# Substitutions in an antibody Fv against a multi-ubiquitin domain-containing protein

Target, from an unclassified Nocardioides: MTATATEKHTDDNDNNGNKGHPTKTFTLIINTRKTDWNKEQISYEDLVQIRFPGKVLDETEEVTIAYTRGPKENREGSLTAGRSVYVKNQMTFDVYLTIRS

Starting Fv: VH: EVQLQESGPSLVKPSQTLSLTCSVTGDSIISTEMSWIRKFPGNKLEYMGYIDWNGSTFYHPSLKSRISITRDTSKNQYYLQLNSVTTEDTATYYCARFPFEYWGQGTSVTVSS VL: DIVLTQSPATLSVTPGDSVSLSCRASQSVGILLHWYQQKSHESPRLLIKYADILMSGIPSRFSGSGSGTDFTLSINSVETEDFGMYFCQQLNSLPHTFGGGTKLEIK

Predicted starting complex, target first:
């Protein structure tokens, strides 16, 4: 089981003061496992490391990332290497690795 | 195309160990999560446990003392071992790849004297 | 363990009818619920993931809805190939438990 932490999320609050308080926290669903995330975007590289901690992809390996339940900027789609998407509470990610033949 | 196929004995005596193999073709298992699931007579499904890409496992608490799930990435195979079986372990056994789009065809196992 | 209660246990219909199958969880599972079809002598077939996402290759007459504790699988205009068992599965908590199933049969 990948390391997953469940933390309180606060993306509904409008915080005018930014000093001495935590950033917004989102609960993301990655391969059905809940992960707390405290940034407004998540990258392909972030998701690979969350699903496969410590893994470095070699040339034969390809990761496919599909997402759904995203915010209006990126409601659903595929996320490719070098790219990021905006997040929302309960956004889902399916992260798959395949071996190229 | 990814295919999964369970194999093993169809008949096992009580108190023995049930050993099953899930053979995978069409993709490598080095980075996948595989679950074992069984269906009892009467159409009841039970999630037994999984093994993940790094070898970490989960076992259903009711099976924890008797179950072992392993894999051999060089053979592209997963294994289920269930010790000290009883007639209540009679079921069809499936391997299924997370998030469960791919299932093996199932192998029927009867535990009987 | 999270208990999933499916109702009805058996649903008898004529081809062309539209039906709804219920799955109720003993505690919230959010959207982490999958629906499967299983015909005699076949493996389970994933129809719907995450409560309402239709899998590729599954006819559009199937749809899913719900969140939390109450979920519905709907089949608009049942076809003869749709008869069989239907199971829900929650993936919110390990073990990833299944419901007891609904048998959809010809009236």
């Amino acid at each position: 089981m990948t390391a997953t932490a469940t933390e309180k999320h606060t993306d509904d609050n409008d915080n005018n003061g930014n000093k001495g308080h935590p950033t917004k926290t989102f609960t993301l669903i990655i391969n059905t496992r809940k992960t707390d995330w405290n940034k407004e975007q998540i990258s392909y590289e972030d998701l690979v490391q969350i699903r496969f901690p410590g893994k470095v992809l070699d040339e034969t390996e390809e990761v496919t990332i599909a997402y759904t339940r995203g915010p209006k900027e990126n409601r659903e789609g595929s996320l490719t290497a070098g790219r990021s998407v905006y997040v929302k509470n309960q956004m889902t990610f399916d992260v798959y690795l395949t071996i190229r033949s | 195309e990814v295919q999964l196929q369970e194999s093993g004995p169809s008949l096992v005596k009580p108190s023995q160990t049930l050993s099953l193999t899930c053979s995978v073709t069409g993709d490598s298992i080095i980075s996948t999560e595989m679950s074992w699931i069984r269906k009892f007579p009467g159409n009841k499904l039970e999630y037994m446990g999984y093994i993940d890409w790094n070898g970490s496992t989960f076992y259903h608490p009711s099976l924890k003392s008797r179950i072992s799930i392993t894999r051999d990435t060089s053979k592209n195979q997963y294994y289920l071992q269930l010790n000290s079986v009883t007639t209540e372990d009679t079921a069809t056994y499936y391997c299924a790849r997370f998030p469960f789009e791919y299932w093996g065809q199932g192998t029927s196992v009867t535990v009987s004297s | 363990d999270i208990v999933l209660t499916q109702s009805p246990a058996t649903l008898s219909v004529t081809p062309g009818d539209s039906v709804s199958l219920s799955c109720r969880a003993s505690q919230s599972v959010g959207i982490l619920l999958h629906w499967y079809q299983q015909k005699s002598h076949e493996s389970p077939r994933l129809l719907i993931k995450y409560a309402d996402i239709l899998m590729s290759g599954i006819p559009s007459r199937f749809s899913g809805s719900g969140s939390g504790t109450d979920f519905t699988l709907s089949i608009n205009s049942v076809e003869t190939e749709d008869f069989g068992m239907y199971f829900c599965q929650q993936l919110n908590s390990l073990p990833h438990t299944f419901g007891g199933g609904t048998k959809l049969e010809i009236k």

All structures and rankings here come from computer prediction, not from measurement. Residues are numbered sequentially along each chain, not by an antibody scheme.

## The site

The Fv covers several target strands, nearby loops and Arg51 on a helix. The site mixes charged side chains with hydrophobic and small polar ones.

At the start, heavy-chain Glu33 and Asp52 form salt bridges with target Arg33 and Arg51, respectively. Heavy-chain Trp53 rests against target Phe52, Pro53 and Lys55, CDR-H1 reaches target Leu97 and Ile99, and CDR-H3 meets target Asn31, Thr32 and Tyr96.

Light-chain Ile31, Leu32, Tyr50 and Leu91 gather around target Ile29 and Thr32. Light-chain Lys49 pairs with target Asp94, and light-chain Asp52 with target Arg69. Each variant is made from the running best and compared with it.

## Heavy-chain Ser56 to Leu

Changing Ser56 to Leu in CDR-H2 ranks lower, so the starting design remains the running best. Neither side chain keeps a steady contact with the target, and the contacts do not explain the drop.

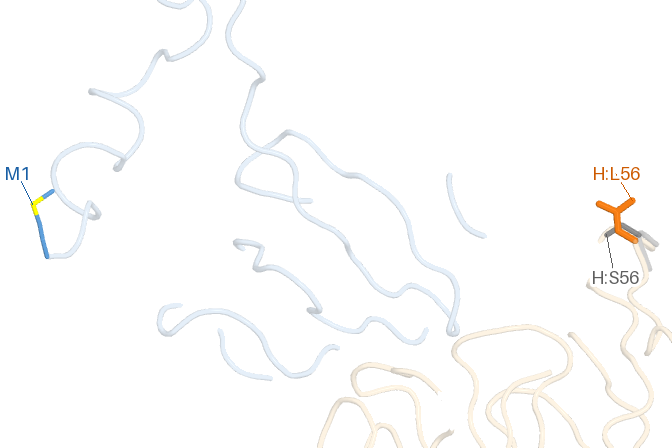
Heavy-chain Ser56 (gray) to Leu (orange), with target Met1 in blue. Only one of the repeated predictions is pictured each time, with dashes for its possible hydrogen bonds; a bond that most other predictions lack is treated as absent in the text.

## Light-chain Ile53 to Glu and Asn92 to Asp

With Ile53 to Glu in CDR-L2 and Asn92 to Asp in CDR-L3, the variant ranks higher and becomes the running best. Glu53 keeps the packing against target Thr68 and adds a hydrogen bond to it. Asp92 turns a hydrogen bond with target Lys34 into a salt bridge. Both carboxylates plausibly suit their partners, but neither can be credited alone.

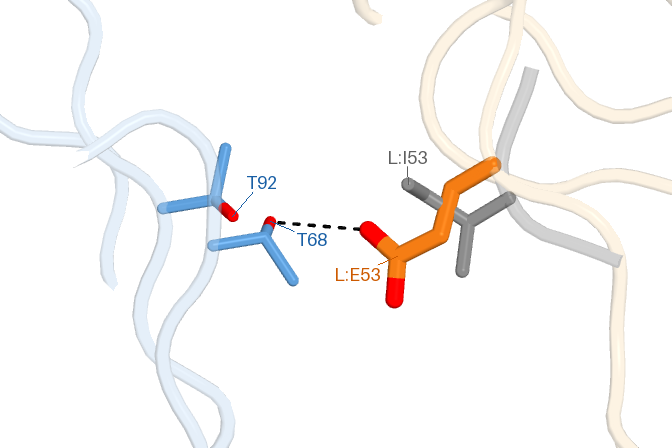
Light-chain Ile53 to Glu, with target Thr68 and Thr92.

## Heavy-chain Phe98 to Asn

Phe98 to Asn in CDR-H3 ranks higher and is carried forward. The ring lies against target Asn31 and Thr32, whereas the amide hydrogen-bonds to Thr32 and the backbone of Asn31. A small polar side chain probably suits this polar loop better. Elsewhere, heavy-chain Tyr50 gains a hydrogen bond to target Arg33, and light-chain Ile31 reaches target Gln90.

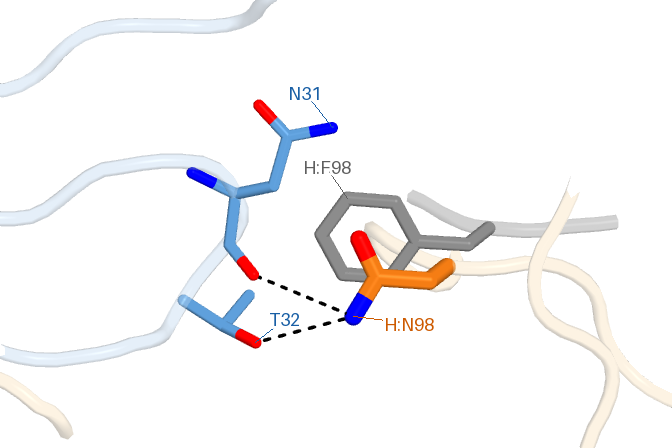
Heavy-chain Phe98 to Asn, with target Asn31 and Thr32.

## Light-chain Tyr50 to Leu

Tyr50 to Leu in CDR-L2 ranks about level, and Tyr stays. Leu retains the contact with target Thr92 and, through its backbone, a hydrogen bond to Arg69. It gives up packing on target Ile29 and Thr32 and a bond to the Thr32 backbone, apparently at little net cost.

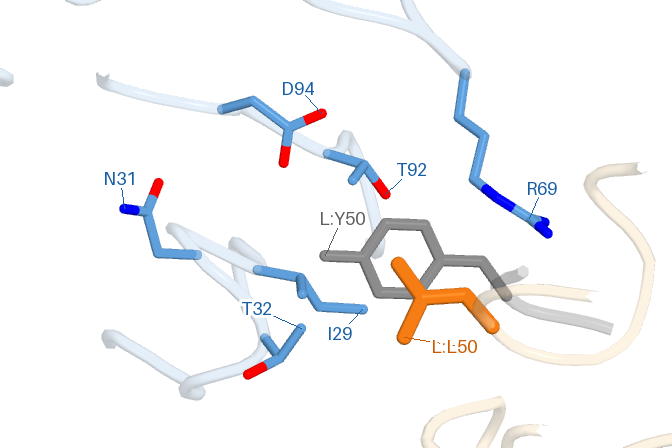
Light-chain Tyr50 to Leu, with target Ile29, Thr32, Arg69 and Thr92.

## Heavy-chain Asp52 to Thr

The variant carrying Asp52 to Thr in CDR-H2 ranks lower and is dropped. Asp forms a salt bridge with target Arg51, while neutral Thr only grazes target Arg33. Heavy-chain Glu33 picks up Arg51, which seemingly does not compensate. Heavy-chain Asn98 also loses its hydrogen bonds.

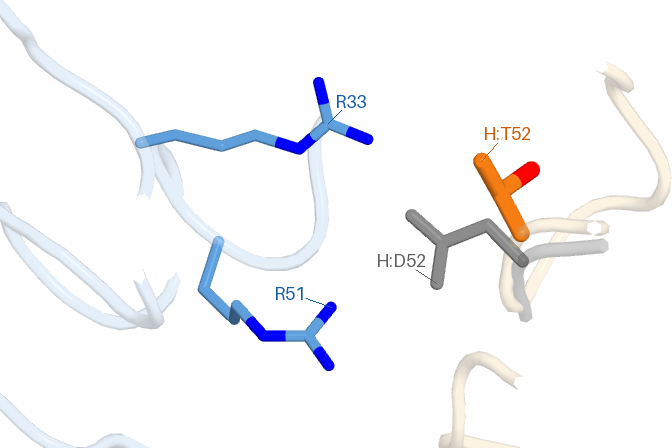
Heavy-chain Asp52 to Thr, with target Arg33 and Arg51.

## Heavy-chain Thr32 to Ile

Thr32 to Ile in CDR-H1 leaves the ranking about the same and is not kept. Thr brushes target Arg51, and Ile has no lasting contact. Heavy-chain Ile29 and Ile30 gain contacts with target Tyr96 and Leu97, perhaps offsetting losses at heavy-chain Trp53 and Asn98.

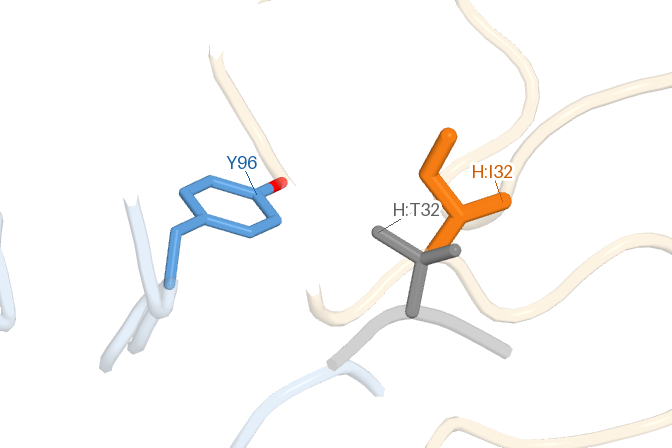
Heavy-chain Thr32 to Ile, with target Tyr96.

## Heavy-chain Asn98 to Thr

Asn98 to Thr ranks alongside the running best, so Asn remains in CDR-H3. The hydrogen bonds to target Asn31 and Thr32 give way to faint contact. This suggests that the earlier gain owes more to replacing a bulky ring with a small polar group than to those particular bonds.

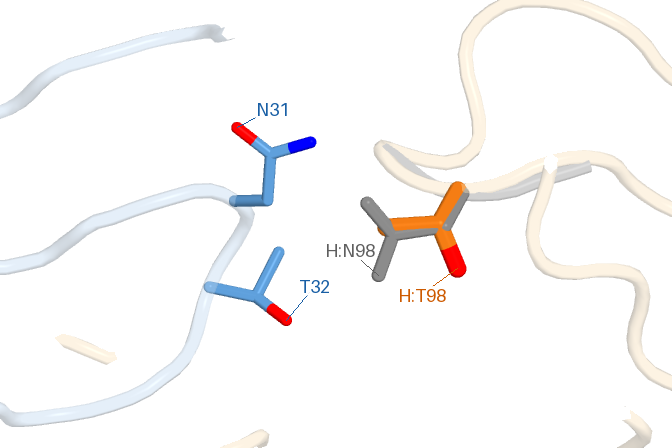
Heavy-chain Asn98 to Thr, with target Asn31 and Thr32.

## Heavy-chain Asp27 to Met and Arg97 to Val

Together, Asp27 to Met in CDR-H1 and Arg97 to Val in CDR-H3 rank about level, and neither is kept. Asp27 only skims target Ile99, while Met27 and both residues at 97 lack steady target contacts. Heavy-chain Pro99 gains packing on target Thr32 as heavy-chain Asn98 loses its hydrogen bonds.

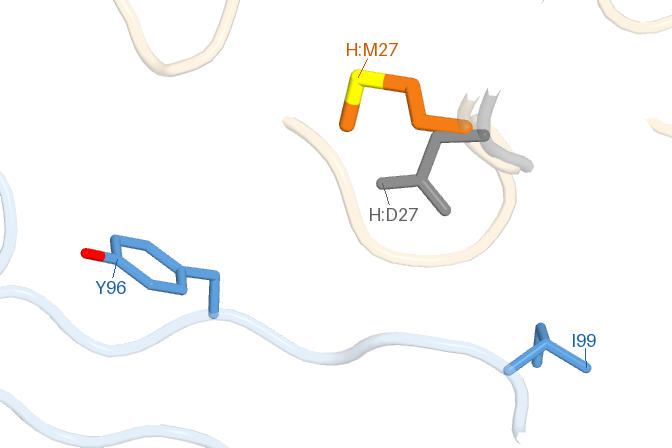
Heavy-chain Asp27 to Met, with target Tyr96 and Ile99.

## Light-chain Gly30 to Ser

The ranking hardly moves with Gly30 to Ser in CDR-L1, and Gly stays. A marginal contact with target Gln90 becomes a hydrogen bond. Such a bond may do little more than replace bonds to water.

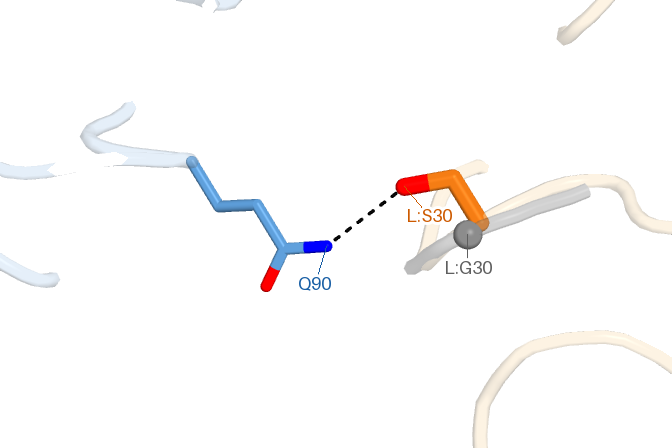
Light-chain Gly30 to Ser, with target Gln90.

## Light-chain Ile31 to Thr

Ile31 to Thr in CDR-L1 ranks lower and is set aside. Ile fits against target Ile29, Arg69 and Gln90, while Thr loses Ile29 and scarcely reaches the others. The larger nonpolar side chain is probably needed to cover this patch.

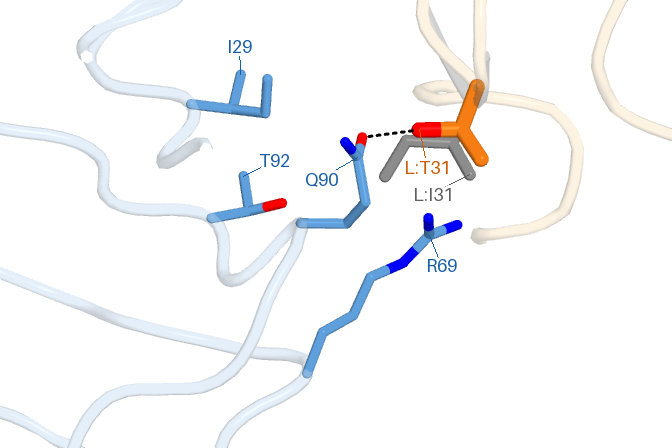
Light-chain Ile31 to Thr, with target Ile29, Arg69, Gln90 and Thr92.

## Light-chain Asp52 to Tyr

With Asp52 to Tyr in CDR-L2, the variant ranks lower, so Asp is retained. Tyr lies against target Arg69 and hydrogen-bonds to it, but the salt bridge is gone. This arginine appears to favor an opposite charge over a neutral ring.

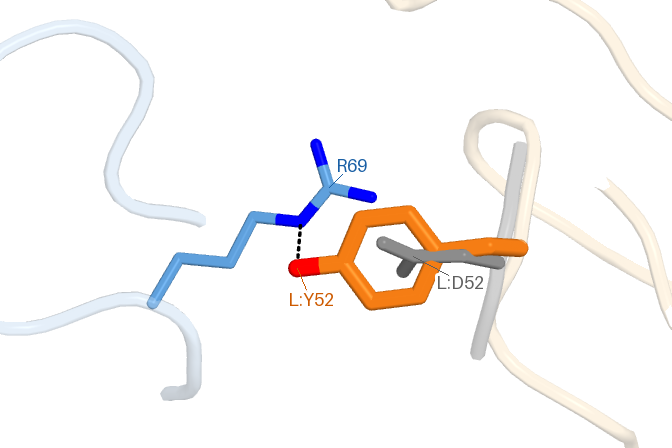
Light-chain Asp52 to Tyr, with target Arg69.

## Heavy-chain Ile30 to Tyr and Ser31 to Lys

Combining Ile30 to Tyr with Ser31 to Lys in CDR-H1 ranks lower, and both are dropped. Where Ile30 grazes target Ile99, Tyr packs against Leu97 and Ile99 and hydrogen-bonds to target Lys55. Lys31 keeps serine's packing on target Phe52 and Leu97 but loses its bond to the Leu97 backbone. That loss or the added positive charge may matter, though the substitutions cannot be separated.

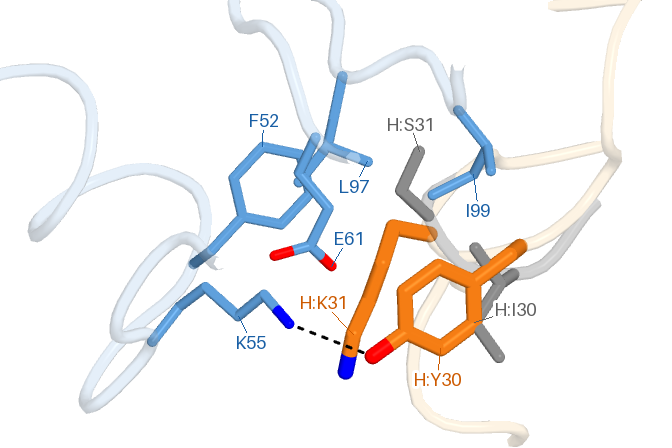
Heavy-chain Ile30 to Tyr and Ser31 to Lys, with target Phe52, Lys55, Glu61, Leu97 and Ile99.

## Heavy-chain Glu33 to Phe and light-chain Ile31 to Ser

Glu33 to Phe in CDR-H1 with Ile31 to Ser in CDR-L1 ranks far lower and is discarded. The original residues supply a salt bridge to target Arg33 and packing around target Ile29, respectively. The variant cannot be placed reliably on the target, so its contacts are unknown, as is each substitution's share of the drop.

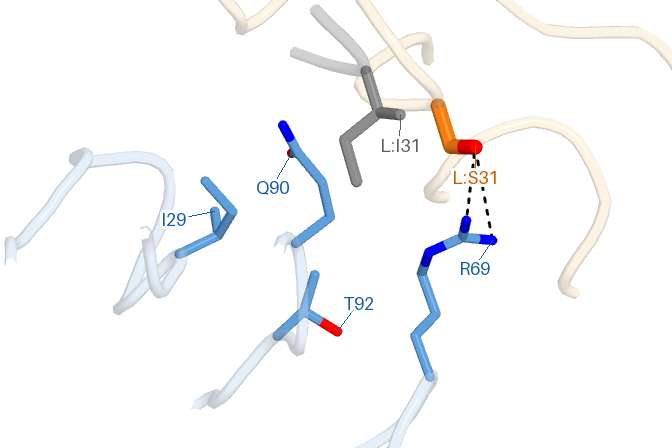
Light-chain Ile31 to Ser, with target Ile29, Arg69, Gln90 and Thr92.

## Heavy-chain Ile30 to Val

Ile30 to Val in CDR-H1 ranks about the same, and Ile stays. Both side chains only brush target Ile99, so removing a carbon presumably changes little.

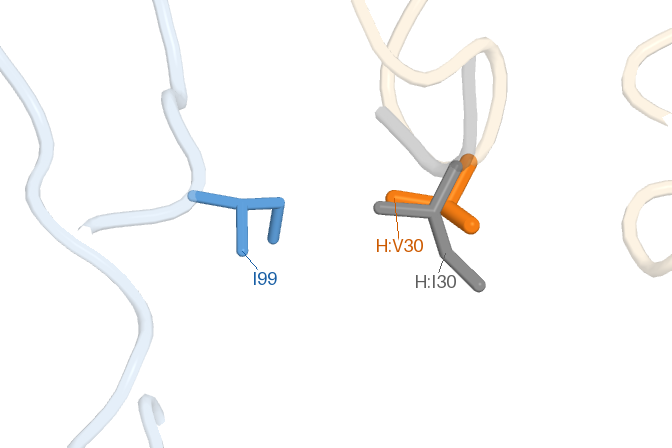
Heavy-chain Ile30 to Val, with target Ile99.

## Heavy-chain Asp52 to Gln

Asp52 to Gln in CDR-H2 ranks lower and is not adopted. Like Thr, Gln loses the salt bridge to target Arg51 and just reaches target Arg33, while heavy-chain Glu33 takes over Arg51. Neutral replacements of different shapes fare alike, which points to the charge as the useful feature.

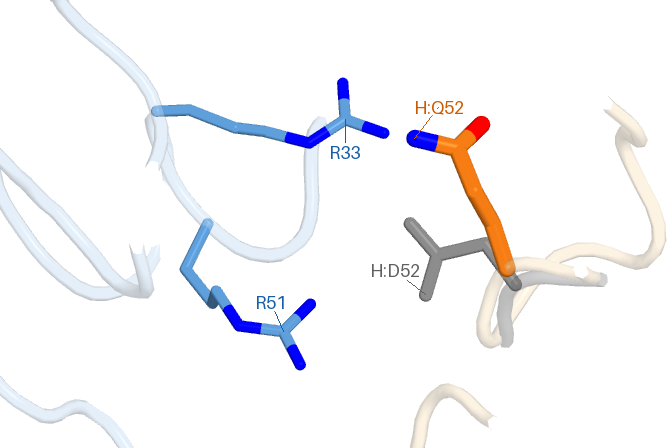
Heavy-chain Asp52 to Gln, with target Arg33 and Arg51.

## Heavy-chain Thr32 to Ser

No clear change in rank follows Thr32 to Ser in CDR-H1, so Thr remains. Either residue makes only slight contact with target Arg51. Taken with the Ile variant, this suggests a tolerant position.

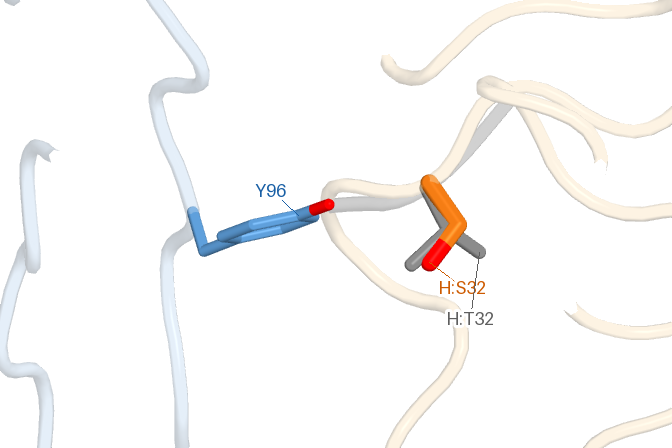
Heavy-chain Thr32 to Ser, with target Tyr96.

## Heavy-chain Trp53 to Tyr and Asn98 to Leu

The variant with Trp53 to Tyr in CDR-H2 and Asn98 to Leu in CDR-H3 ranks far lower and is rejected. Tyr53 still covers target Phe52 and Pro53 and adds a bond to the Pro53 backbone, but loses Lys55. Leu98 trades hydrogen bonds with target Asn31 and Thr32 for glancing contact. Target Arg51 also switches from heavy-chain Asp52 to Glu33. A penalty for hydrophobic bulk at 98 would fit the Phe result, but neither substitution is isolated.

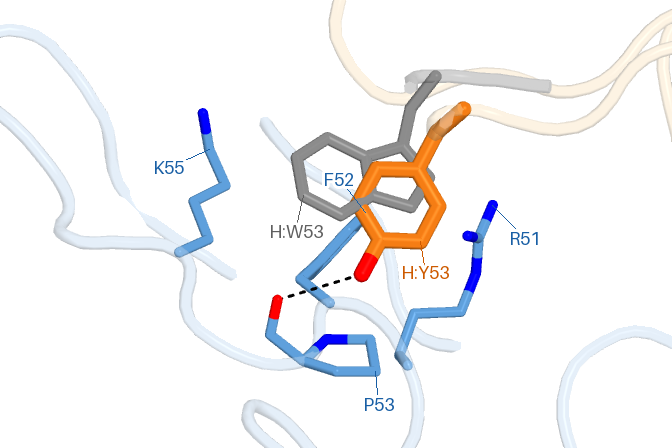
Heavy-chain Trp53 to Tyr, with target Arg51, Phe52, Pro53 and Lys55.

## Heavy-chain Pro99 to Leu and light-chain Leu32 to Ile

Pro99 to Leu in CDR-H3 with Leu32 to Ile in CDR-L1 ranks higher and becomes the running best. Pro99 hardly reaches target Thr32 and Asp94, whereas Leu packs against target Asn31 and Asp94. Ile32 holds target Ile29 and Thr32 but releases Lys34. Heavy-chain Asn98 loses its hydrogen bonds, and heavy-chain Ser31 leaves target Phe52. A closer fit from either substitution or both may outweigh these losses.

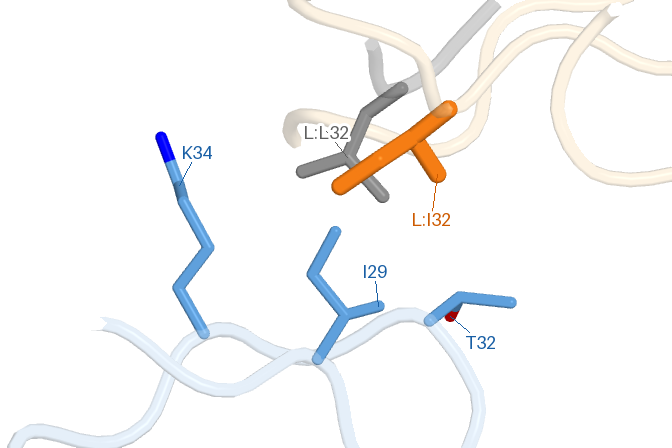
Light-chain Leu32 to Ile, with target Ile29, Thr32 and Lys34.

## The final design

The overall best carries heavy-chain Phe98 to Asn and Pro99 to Leu, with light-chain Leu32 to Ile, Ile53 to Glu and Asn92 to Asp. It ranks far higher than the start, and its interface is predicted with confidence.

Final Fv: VH: EVQLQESGPSLVKPSQTLSLTCSVTGDSIISTEMSWIRKFPGNKLEYMGYIDWNGSTFYHPSLKSRISITRDTSKNQYYLQLNSVTTEDTATYYCARNLFEYWGQGTSVTVSS VL: DIVLTQSPATLSVTPGDSVSLSCRASQSVGIILHWYQQKSHESPRLLIKYADELMSGIPSRFSGSGSGTDFTLSINSVETEDFGMYFCQQLDSLPHTFGGGTKLEIK

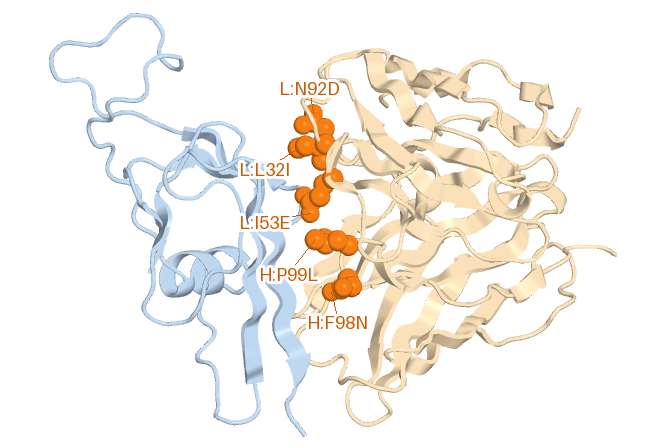
The final complex, with the target pale blue, the Fv pale orange and the substituted side chains as orange spheres.

## What this target wants from a binder

The predictions favor acidic side chains facing the target's basic ones. Heavy-chain Asp52 bridges target Arg33 and Arg51 in the final model, light-chain Asp52 bridges target Arg69, and every neutral replacement tried at these positions ranks lower. Light-chain Asp92 and Glu53, facing target Lys34 and Thr68, are favored as a pair.

For packing, the predictions favor nonpolar Ile at light-chain 31, against target Ile29, and the combination of heavy-chain Leu99 with light-chain Ile32. Heavy-chain Trp53 on target Phe52 and light-chain Lys49 on target Asp94 persist, though neither is tested alone. Heavy-chain 98 does best small and polar, as Asn or Thr; in the final model Asn rests on target Tyr96 without its earlier hydrogen bonds.

The predictions argue against neutralizing either Asp52, making light-chain 31 small and polar, or placing hydrophobic bulk at heavy-chain 98. An added hydrogen bond, as at light-chain 30, is not by itself a reason to expect tighter binding.